Substitutions in a nanobody designed against a DUF3717 domain-containing protein

The starting design was a 122-residue nanobody (VHH) modelled against a largely helical face of a DUF3717 domain-containing protein. All structures and binding effects described here, however plausible, were computed rather than measured.

Target sequence: MNQPDSSAPVPPDAVSIAEIEAAINVWRNRSPAPTGPDELLVLCAEARVLADVYGVMIVSCSTSVPRSSLTATQAAALLGART

Starting nanobody sequence: AVQLQASGGGFVQPGGSLRLSCAASGFTFSDYSMGWFRQAPGKEREFVSYISHLIGGAYYEDSVKGRFTISRDNSKNTVYLQMNSLRAEDTATYYCAAIYIDLRTLRVTIYWGQGTQVTVSS

Predicted complex (target, then binder):
Amino acid sequence: MNQPDSSAPVPPDAVSIAEIEAAINVWRNRSPAPTGPDELLVLCAEARVLADVYGVMIVSCSTSVPRSSLTATQAAALLGART
Amino acid sequence: AVQLQASGGGFVQPGGSLRLSCAASGFTFSDYSMGWFRQAPGKEREFVSYISHLIGGAYYEDSVKGRFTISRDNSKNTVYLQMNSLRAEDTATYYCAAIYIDLRTLRVTIYWGQGTQVTVSS
Repeated sequence: MNQPDSSAPVPPDAVSIAEIEAAINVWRNRSPAPTGPDELLVLCAEARVLADVYGVMIVSCSTSVPRSSLTATQAAALLGART
Repeated sequence: AVQLQASGGGFVQPGGSLRLSCAASGFTFSDYSMGWFRQAPGKEREFVSYISHLIGGAYYEDSVKGRFTISRDNSKNTVYLQMNSLRAEDTATYYCAAIYIDLRTLRVTIYWGQGTQVTVSS
């Protein structure tokens, strides 16, 4: 059994797809309307690295991933969404 | 329009190797993640491998880890799947996909290529 099971406990070191989605929404909502290419690029950076995790989860039908599977940049983006 | 052309399928004995290629056009290749999927007769299409357009590396379904390697060459707009140690259960039509994630809506759109047949038979 390689896929997450909705009836199984989520390990304490796991990140849910809902948590990833919420973090993406936080970064998107912190961003003012783009006024130039550099602001748009900065606004998308954290959302972009989290969207990669989201995309893999969607295509692999996964509801969670281990926190240790995140890159340093992805982990920082996730943590930063909580502040 | 998104165009994806997969090739490299064929007949191979168990334990053999094949390399699939997928040439892409009609979009900015470096902005898309790419994936390989497969579908055996009477089964649903299933995820095989994914390679990020960002710094994040490659991802694999558990049953192919250590045997399959995905790679991409952005200068050639091409994604590859090196398949080693092939088994009968790897027999399927393999599909290349371009994956777009809309950051405004979080919709994931998958653009499919034509399939290439891989048959692993003794």

Residues were numbered sequentially along each chain, not by an antibody scheme. Nanobody framework residues Phe37 and Phe47 gathered around target Val59, together with Tyr50, Ile99 and Ile110 from the binding loops. In CDR2, Tyr50 and Ser52 hydrogen-bonded to target Asp52, Leu54 lay against target Arg48 and Val49, and Tyr59 met target Val56. In CDR3, Ile101, Leu103, Leu106 and Val108 covered a surface that included target Ile24, Ala51, Tyr54 and Ile58. Each round was compared with the parent, the best design up to that point.

Round 1. With Ile110→Val in CDR3, the modelled complex seemed about as tightly bound as the parent. The shorter side chain only grazed target Val59, where isoleucine had made steady contact, suggesting that this contact contributed little. The parent was kept.

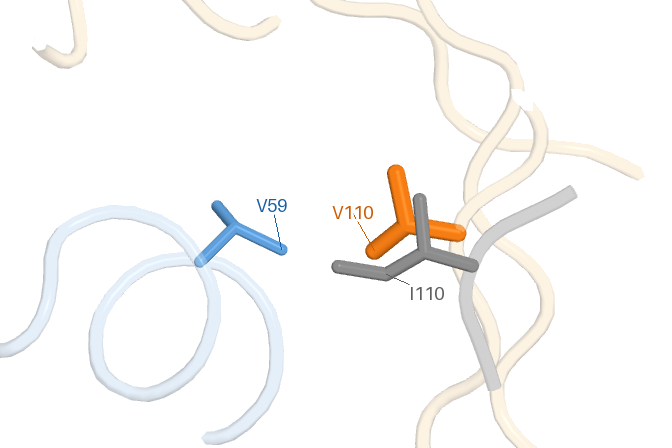
Ile110→Val beside target Val59, with the old side chain in gray, the new one in orange and target residues in blue. The close-ups each come from a single predicted structure, whose polar contacts are dashed; some don't hold up in repeat predictions, and the text doesn't count them.

Round 2. The variant combining Ser52→Arg and Leu54→Trp in CDR2 with Val108→Asn in CDR3 had lower predicted affinity and was dropped. The pose shifted. Arg52 formed a salt bridge with target Asp52, but Trp54 left target Arg48 and Val49, and polar Asn108 lost target Tyr54. No single substitution could be blamed.

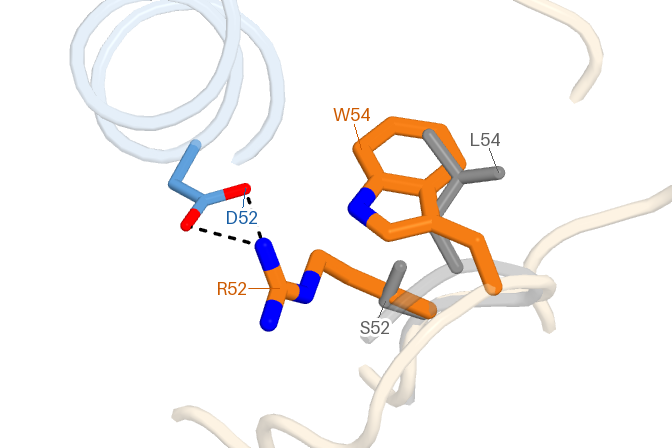
Leu54→Trp and Ser52→Arg near target Asp52, with the parent laid onto the new pose.

Round 3. The Arg104→Ser mutant was expected to bind much as the parent did. This CDR3 arginine had only brushed target Arg28, whereas serine made a backbone hydrogen bond to it. The long, charged side chain appeared dispensable, but the substitution was not adopted.

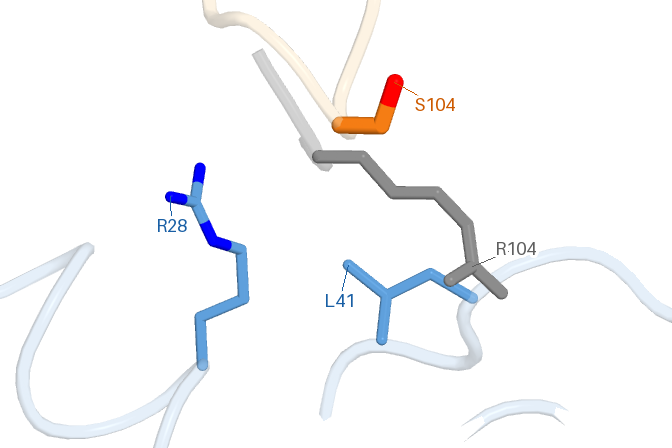
Arg104→Ser with target Arg28 and Leu41.

Round 4. The predicted effect of Leu106→Val in CDR3 was, in a word, neutral. Valine still reached target Glu21, Ile24 and Tyr54, and nanobody Leu103 and Arg104 gained contacts nearby, perhaps offsetting the smaller side chain. Leucine was retained.

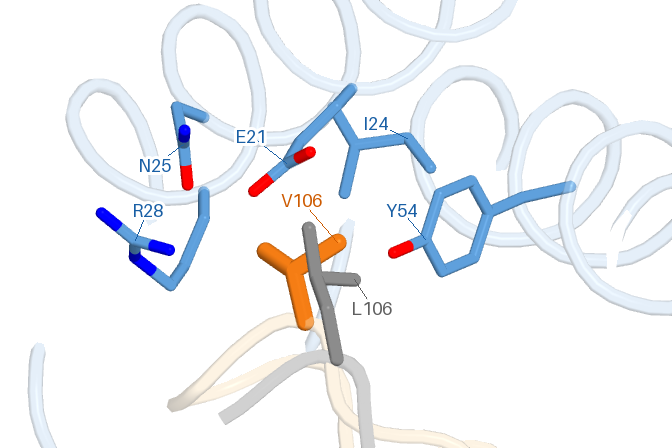
Leu106→Val among target Glu21, Ile24 and Tyr54.

Round 5. With Gly56→Tyr and Tyr59→His in CDR2 and Leu103→Trp in CDR3, computed binding seemed about as tight as before. In a shifted pose, Tyr56 found no lasting partner and His59 stayed against target Val56. Trp103 exchanged target Arg48 for Leu43 and Ala51 while keeping its backbone hydrogen bond to target Arg28. None was carried forward.

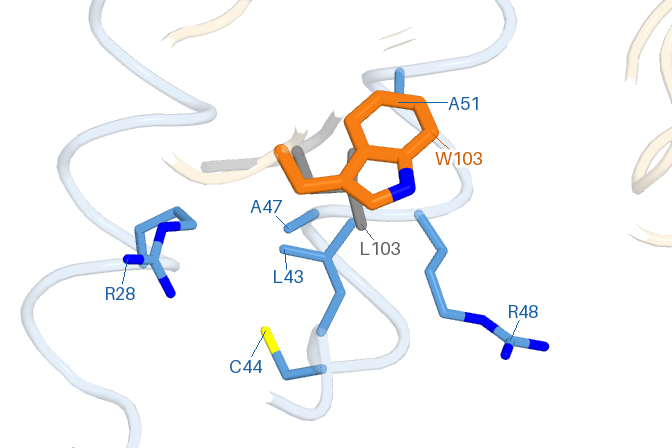
Leu103→Trp with target Arg28, Leu43, Arg48 and Ala51.

Round 6. Variant Leu106→Tyr had a predicted affinity similar to the parent's. Tyrosine preserved the leucine's contacts and added hydrogen bonds involving target Glu21, Asn25, Arg28 and Tyr54. These may only have repaid the cost of removing water from the polar groups. The parent was unchanged.

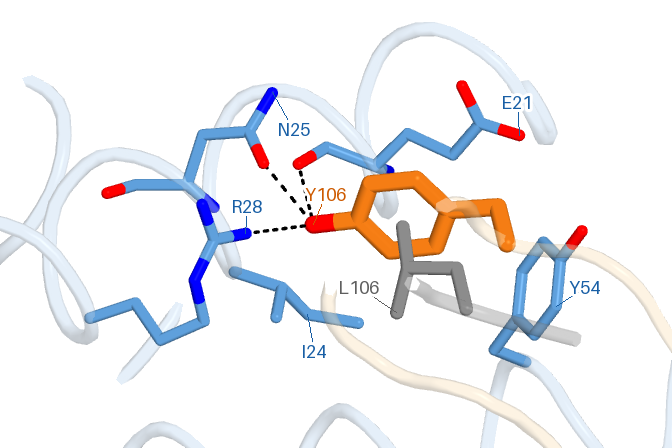
Leu106→Tyr with target Glu21, Ile24, Asn25, Arg28 and Tyr54.

Round 7. The Leu54→Phe mutant was expected to bind more avidly than the parent. This CDR2 position kept target Arg48 and traded target Val49 for Ala51, while neighbouring nanobody Ile55 settled against target Val49 and Asp52. The flat ring may have seated the loop better along the helix. This variant became the parent.

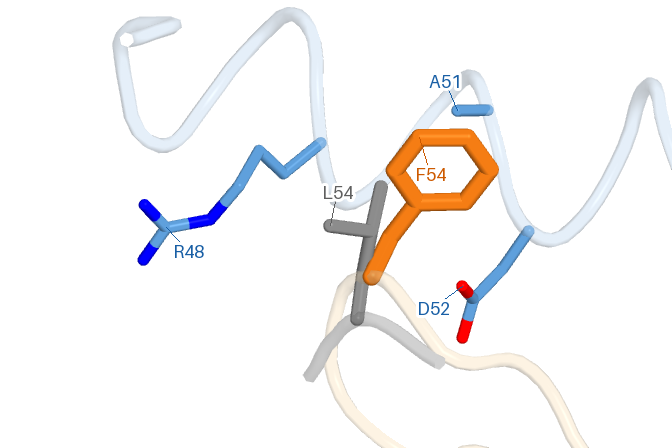
Leu54→Phe near target Arg48, Ala51 and Asp52, with the preceding design laid onto the new pose.

Round 8. In a word, the prediction for Ile101→Trp in CDR3 was worse. Isoleucine had rested on target Tyr54, and tryptophan also covered target Ala51 and Gly55. However, nanobody Leu106 lost its hold on target Glu21 and Tyr54, suggesting that the bulky indole displaced part of its own loop. Ile101 was kept.

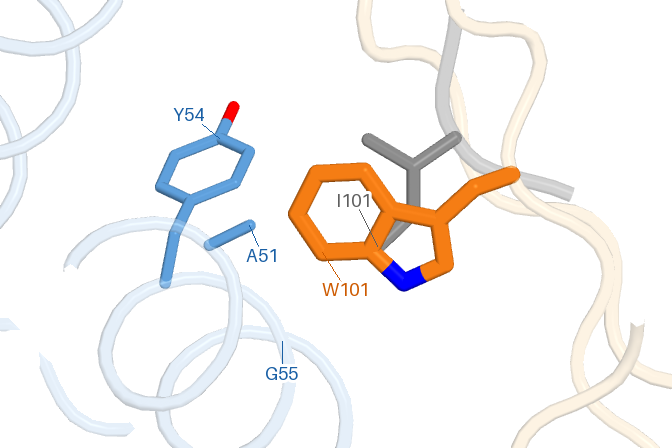
Ile101→Trp with target Ala51, Tyr54 and Gly55.

Round 9. With Leu106→Val, now in the Phe54 parent, the modelled complex seemed more loosely bound. Valine touched the same residues but lacked the backbone hydrogen bond that leucine now made to target Tyr54, and nanobody Leu103 lost its bond to target Arg28. Compared with round 4, this suggested that the cost of shortening depended on how the loop sat. Leucine stayed.

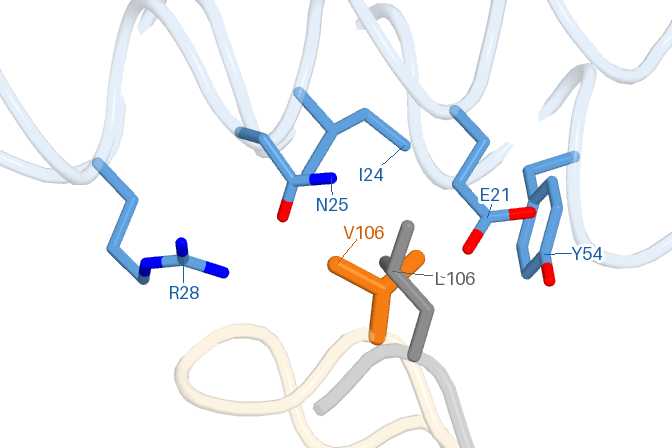
Leu106→Val with target Glu21, Ile24, Arg28 and Tyr54.

Round 10. The variant carrying Asp31→Tyr in CDR1, Ser52→Asn in CDR2 and Val108→Ile in CDR3 had lower predicted affinity and was set aside. Tyr31 only skimmed target Leu40, and the other two positions kept their partners. Nanobody His53 gained a hydrogen bond to target Arg48, but Phe54 left target Ala51, and Ile55 and Gly57 lost interactions with target Asp52. This CDR2 rearrangement was a possible cause, though not traceable to one substitution.

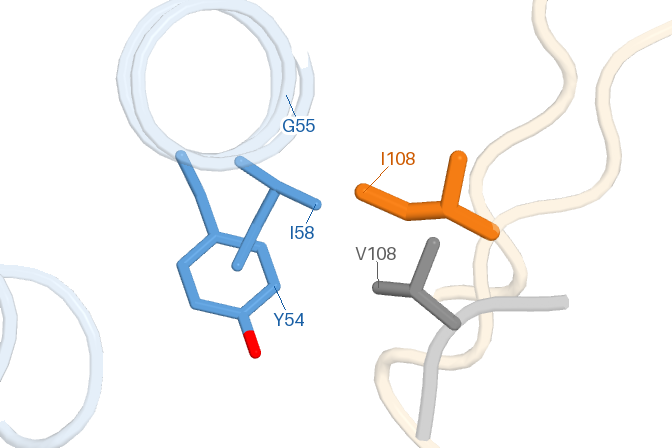
Val108→Ile with target Tyr54, Gly55 and Ile58.

Round 11. The Ile55→Phe mutant was predicted to bind about as well as the parent. The CDR2 side chain remained on target Val49 and exchanged target Asp52 for Arg48, while nanobody Gly57 lost its backbone hydrogen bond to target Asp52. Gains and losses apparently balanced, and isoleucine was kept.

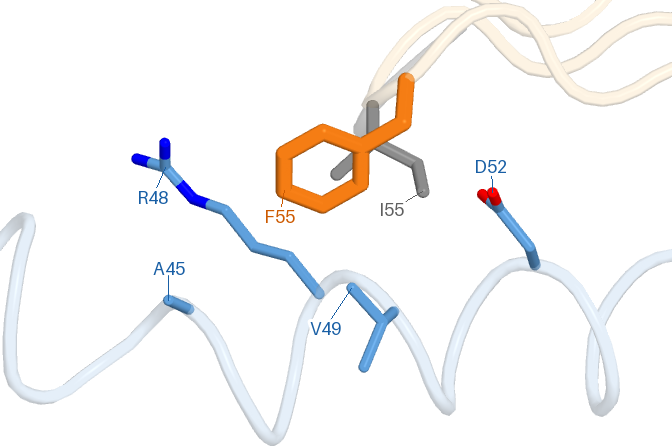
Ile55→Phe with target Arg48, Val49 and Asp52.

Round 12. The computed effect of Leu103→Glu in CDR3 was unfavorable. Glutamate kept the backbone bond to target Arg28 and added a hydrogen bond to the backbone of target Leu43, but lost target Ala51. Nanobody Ile55 and Ile101 also shed contacts. A carboxylate was probably ill suited to this nonpolar patch, and it was not retained.

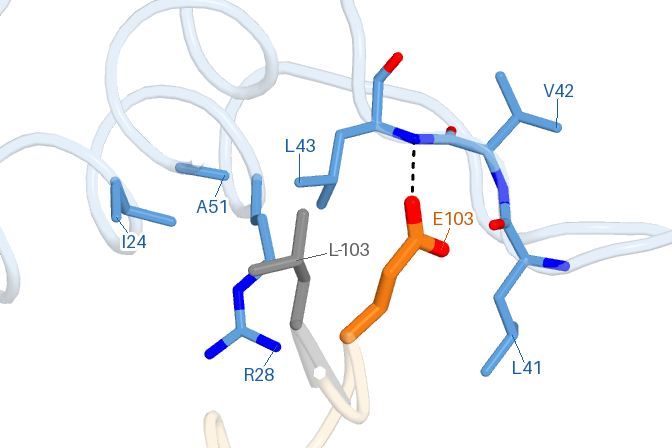
Leu103→Glu with target Arg28, Leu43 and Ala51.

Round 13. With Leu103→Phe, the modelled complex seemed as tightly bound as the parent. Phenylalanine reproduced the leucine's interactions with target Arg28, Leu43 and Ala51, although some contacts elsewhere lapsed. The patch appeared to accept either hydrophobic side chain, and the parent stood.

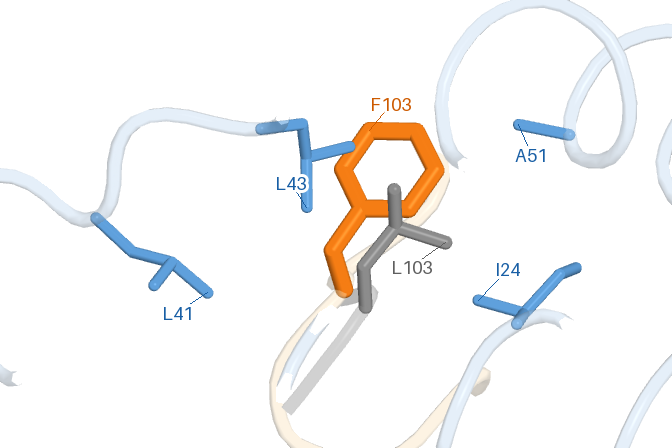
Leu103→Phe with target Ile24, Leu41, Leu43 and Ala51.

Round 14. Variant Ile55→Met had higher predicted affinity and became the parent. Methionine kept target Val49 and Asp52, reached target Arg48, and added a backbone hydrogen bond to Asp52. Its flexible side chain plausibly let the loop engage this whole stretch of helix, which isoleucine and phenylalanine had each covered only in part.

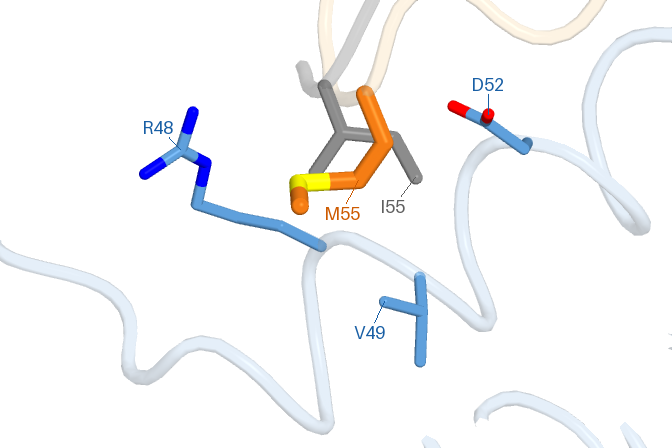
Ile55→Met with target Arg48, Val49 and Asp52.

Round 15. The Ser52→Arg mutant was expected to bind far less avidly and was rejected. A salt bridge replaced the serine's hydrogen bond to target Asp52, but nanobody Phe54 lost target Ala51, and Met55 lost both target Arg48 and its backbone bond to Asp52. Despite its complementary charge, arginine was probably too large for this part of CDR2.

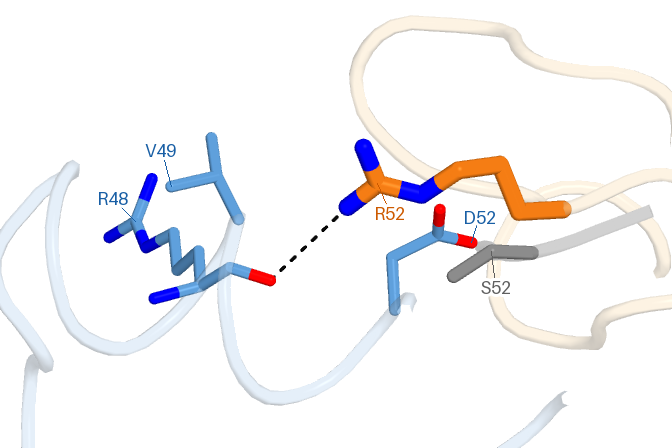
Ser52→Arg with target Arg48, Val49 and Asp52.

Round 16. For Tyr32→Phe in CDR1 with His53→Gly and Met55→Thr in CDR2, the prediction was, in short, better. Positions 32 and 53 made no persistent target contact before or after. Thr55 kept the methionine's partners and hydrogen-bonded to target Asp52, as nanobody Tyr59 now did, while the Gly57 backbone bond lapsed. Hydroxyl groups around the carboxylate may have helped, but individual contributions were not separated. All three substitutions were carried forward.

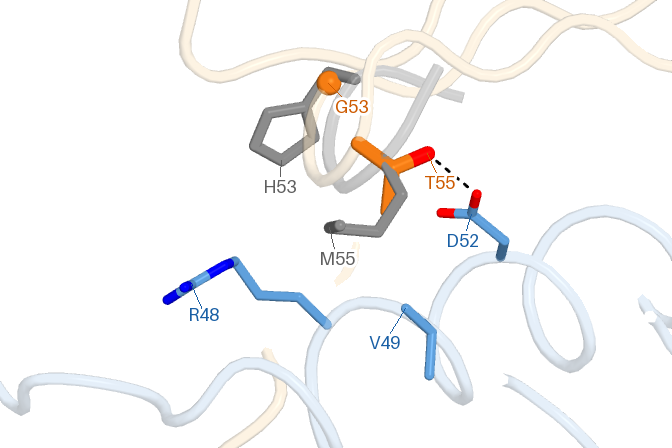
Met55→Thr and His53→Gly with target Arg48, Val49 and Asp52.

Round 17. With Thr55→Glu, the modelled complex seemed far more loosely bound. Glutamate gave up target Arg48 and Asp52, touching only target Val49 and Thr73, and nanobody Tyr59 also lost its hydrogen bond to Asp52. Repulsion between the carboxylates was a likely cause. Threonine was kept.

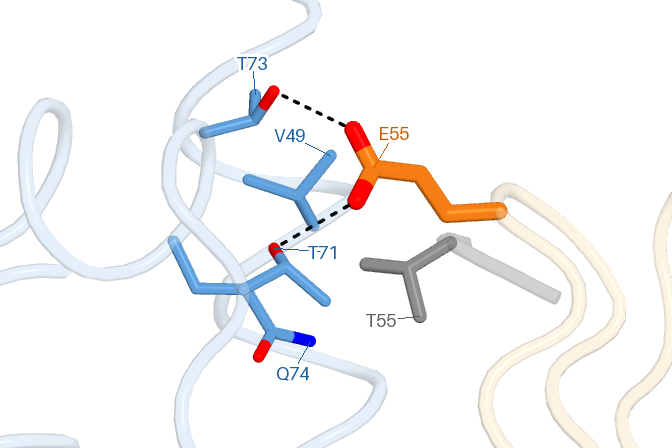
Thr55→Glu near target Val49 and Thr73, with the parent laid onto the new pose.

Round 18. Variant Tyr59→Val had lower predicted affinity and was discarded. Valine still met target Val56 but could not replace the tyrosine's hydrogen bonds to target Asp52 and Gln74. Nanobody Tyr50 engaged Asp52 instead, leaving target Gly55 and Val59. The reach and hydroxyl of Tyr59 thus appeared useful in this parent.

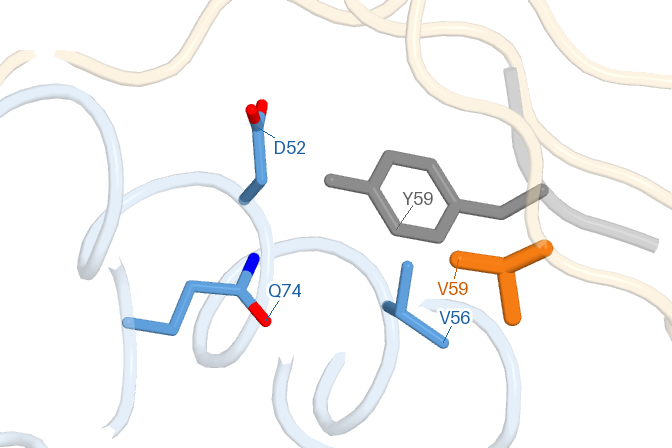
Tyr59→Val with target Asp52, Val56 and Gln74.

Round 19. The mutant combining Ser52→Asn and Tyr59→Lys in CDR2 with Ile101→Lys in CDR3 was expected to bind far less avidly and was not kept. It replaced hydrogen-bond donors to target Asp52 and a nonpolar partner of target Tyr54. The nanobody could not be placed reliably, so no new contacts were available to explain the result.

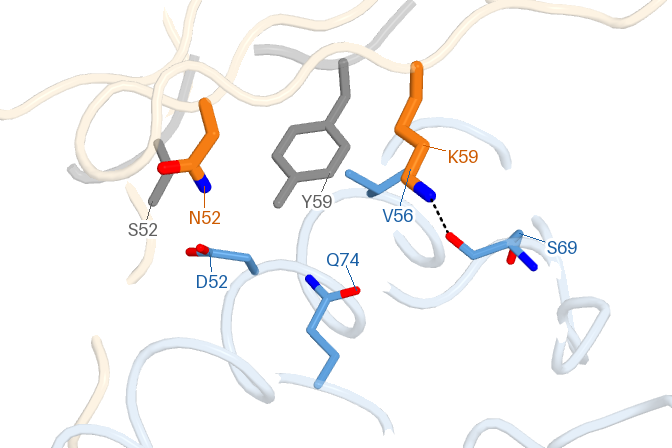
Tyr59→Lys and Ser52→Asn with target Asp52, Val56 and Gln74.

The best design overall was that of round 16, which differed from the start by Tyr32→Phe, His53→Gly, Leu54→Phe and Ile55→Thr. Its predicted binding was far better than that of the starting design, and its interface was modelled with confidence.

Final nanobody sequence: AVQLQASGGGFVQPGGSLRLSCAASGFTFSDFSMGWFRQAPGKEREFVSYISGFTGGAYYEDSVKGRFTISRDNSKNTVYLQMNSLRAEDTATYYCAAIYIDLRTLRVTIYWGQGTQVTVSS

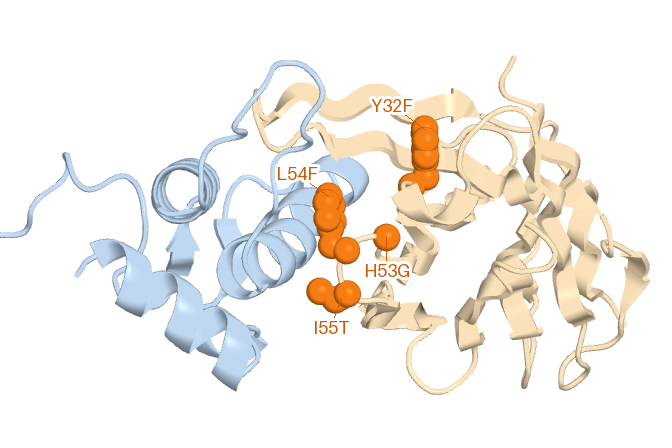
The whole final complex, with the target in pale blue, the nanobody in pale orange and side chains that differ from the start as orange spheres.

Overall, the predictions favored a broad hydrophobic surface with neutral hydrogen-bond donors around target Asp52. Nanobody Ser52, Thr55 and Tyr59 supplied those donors, while Phe54 laid an aromatic ring against target Arg48 and Ala51. In CDR3, the models favored medium-sized aliphatic residues around target Tyr54, namely Ile101, Leu106 and Val108, with tyrosine tolerated at 106 in the starting design. Position 103 suited leucine or phenylalanine against target Leu43 and Ala51. Nanobody Phe37, Phe47, Tyr50 and Ile99 covered target Val59 but were never varied. The predictions disfavored glutamate at nanobody positions 55 and 103, arginine at 52, tryptophan at 101, valine at 59 and, once Phe54 was present, valine at 106. An added salt bridge or a larger side chain tended to bring no predicted benefit when neighbouring residues lost their own contacts.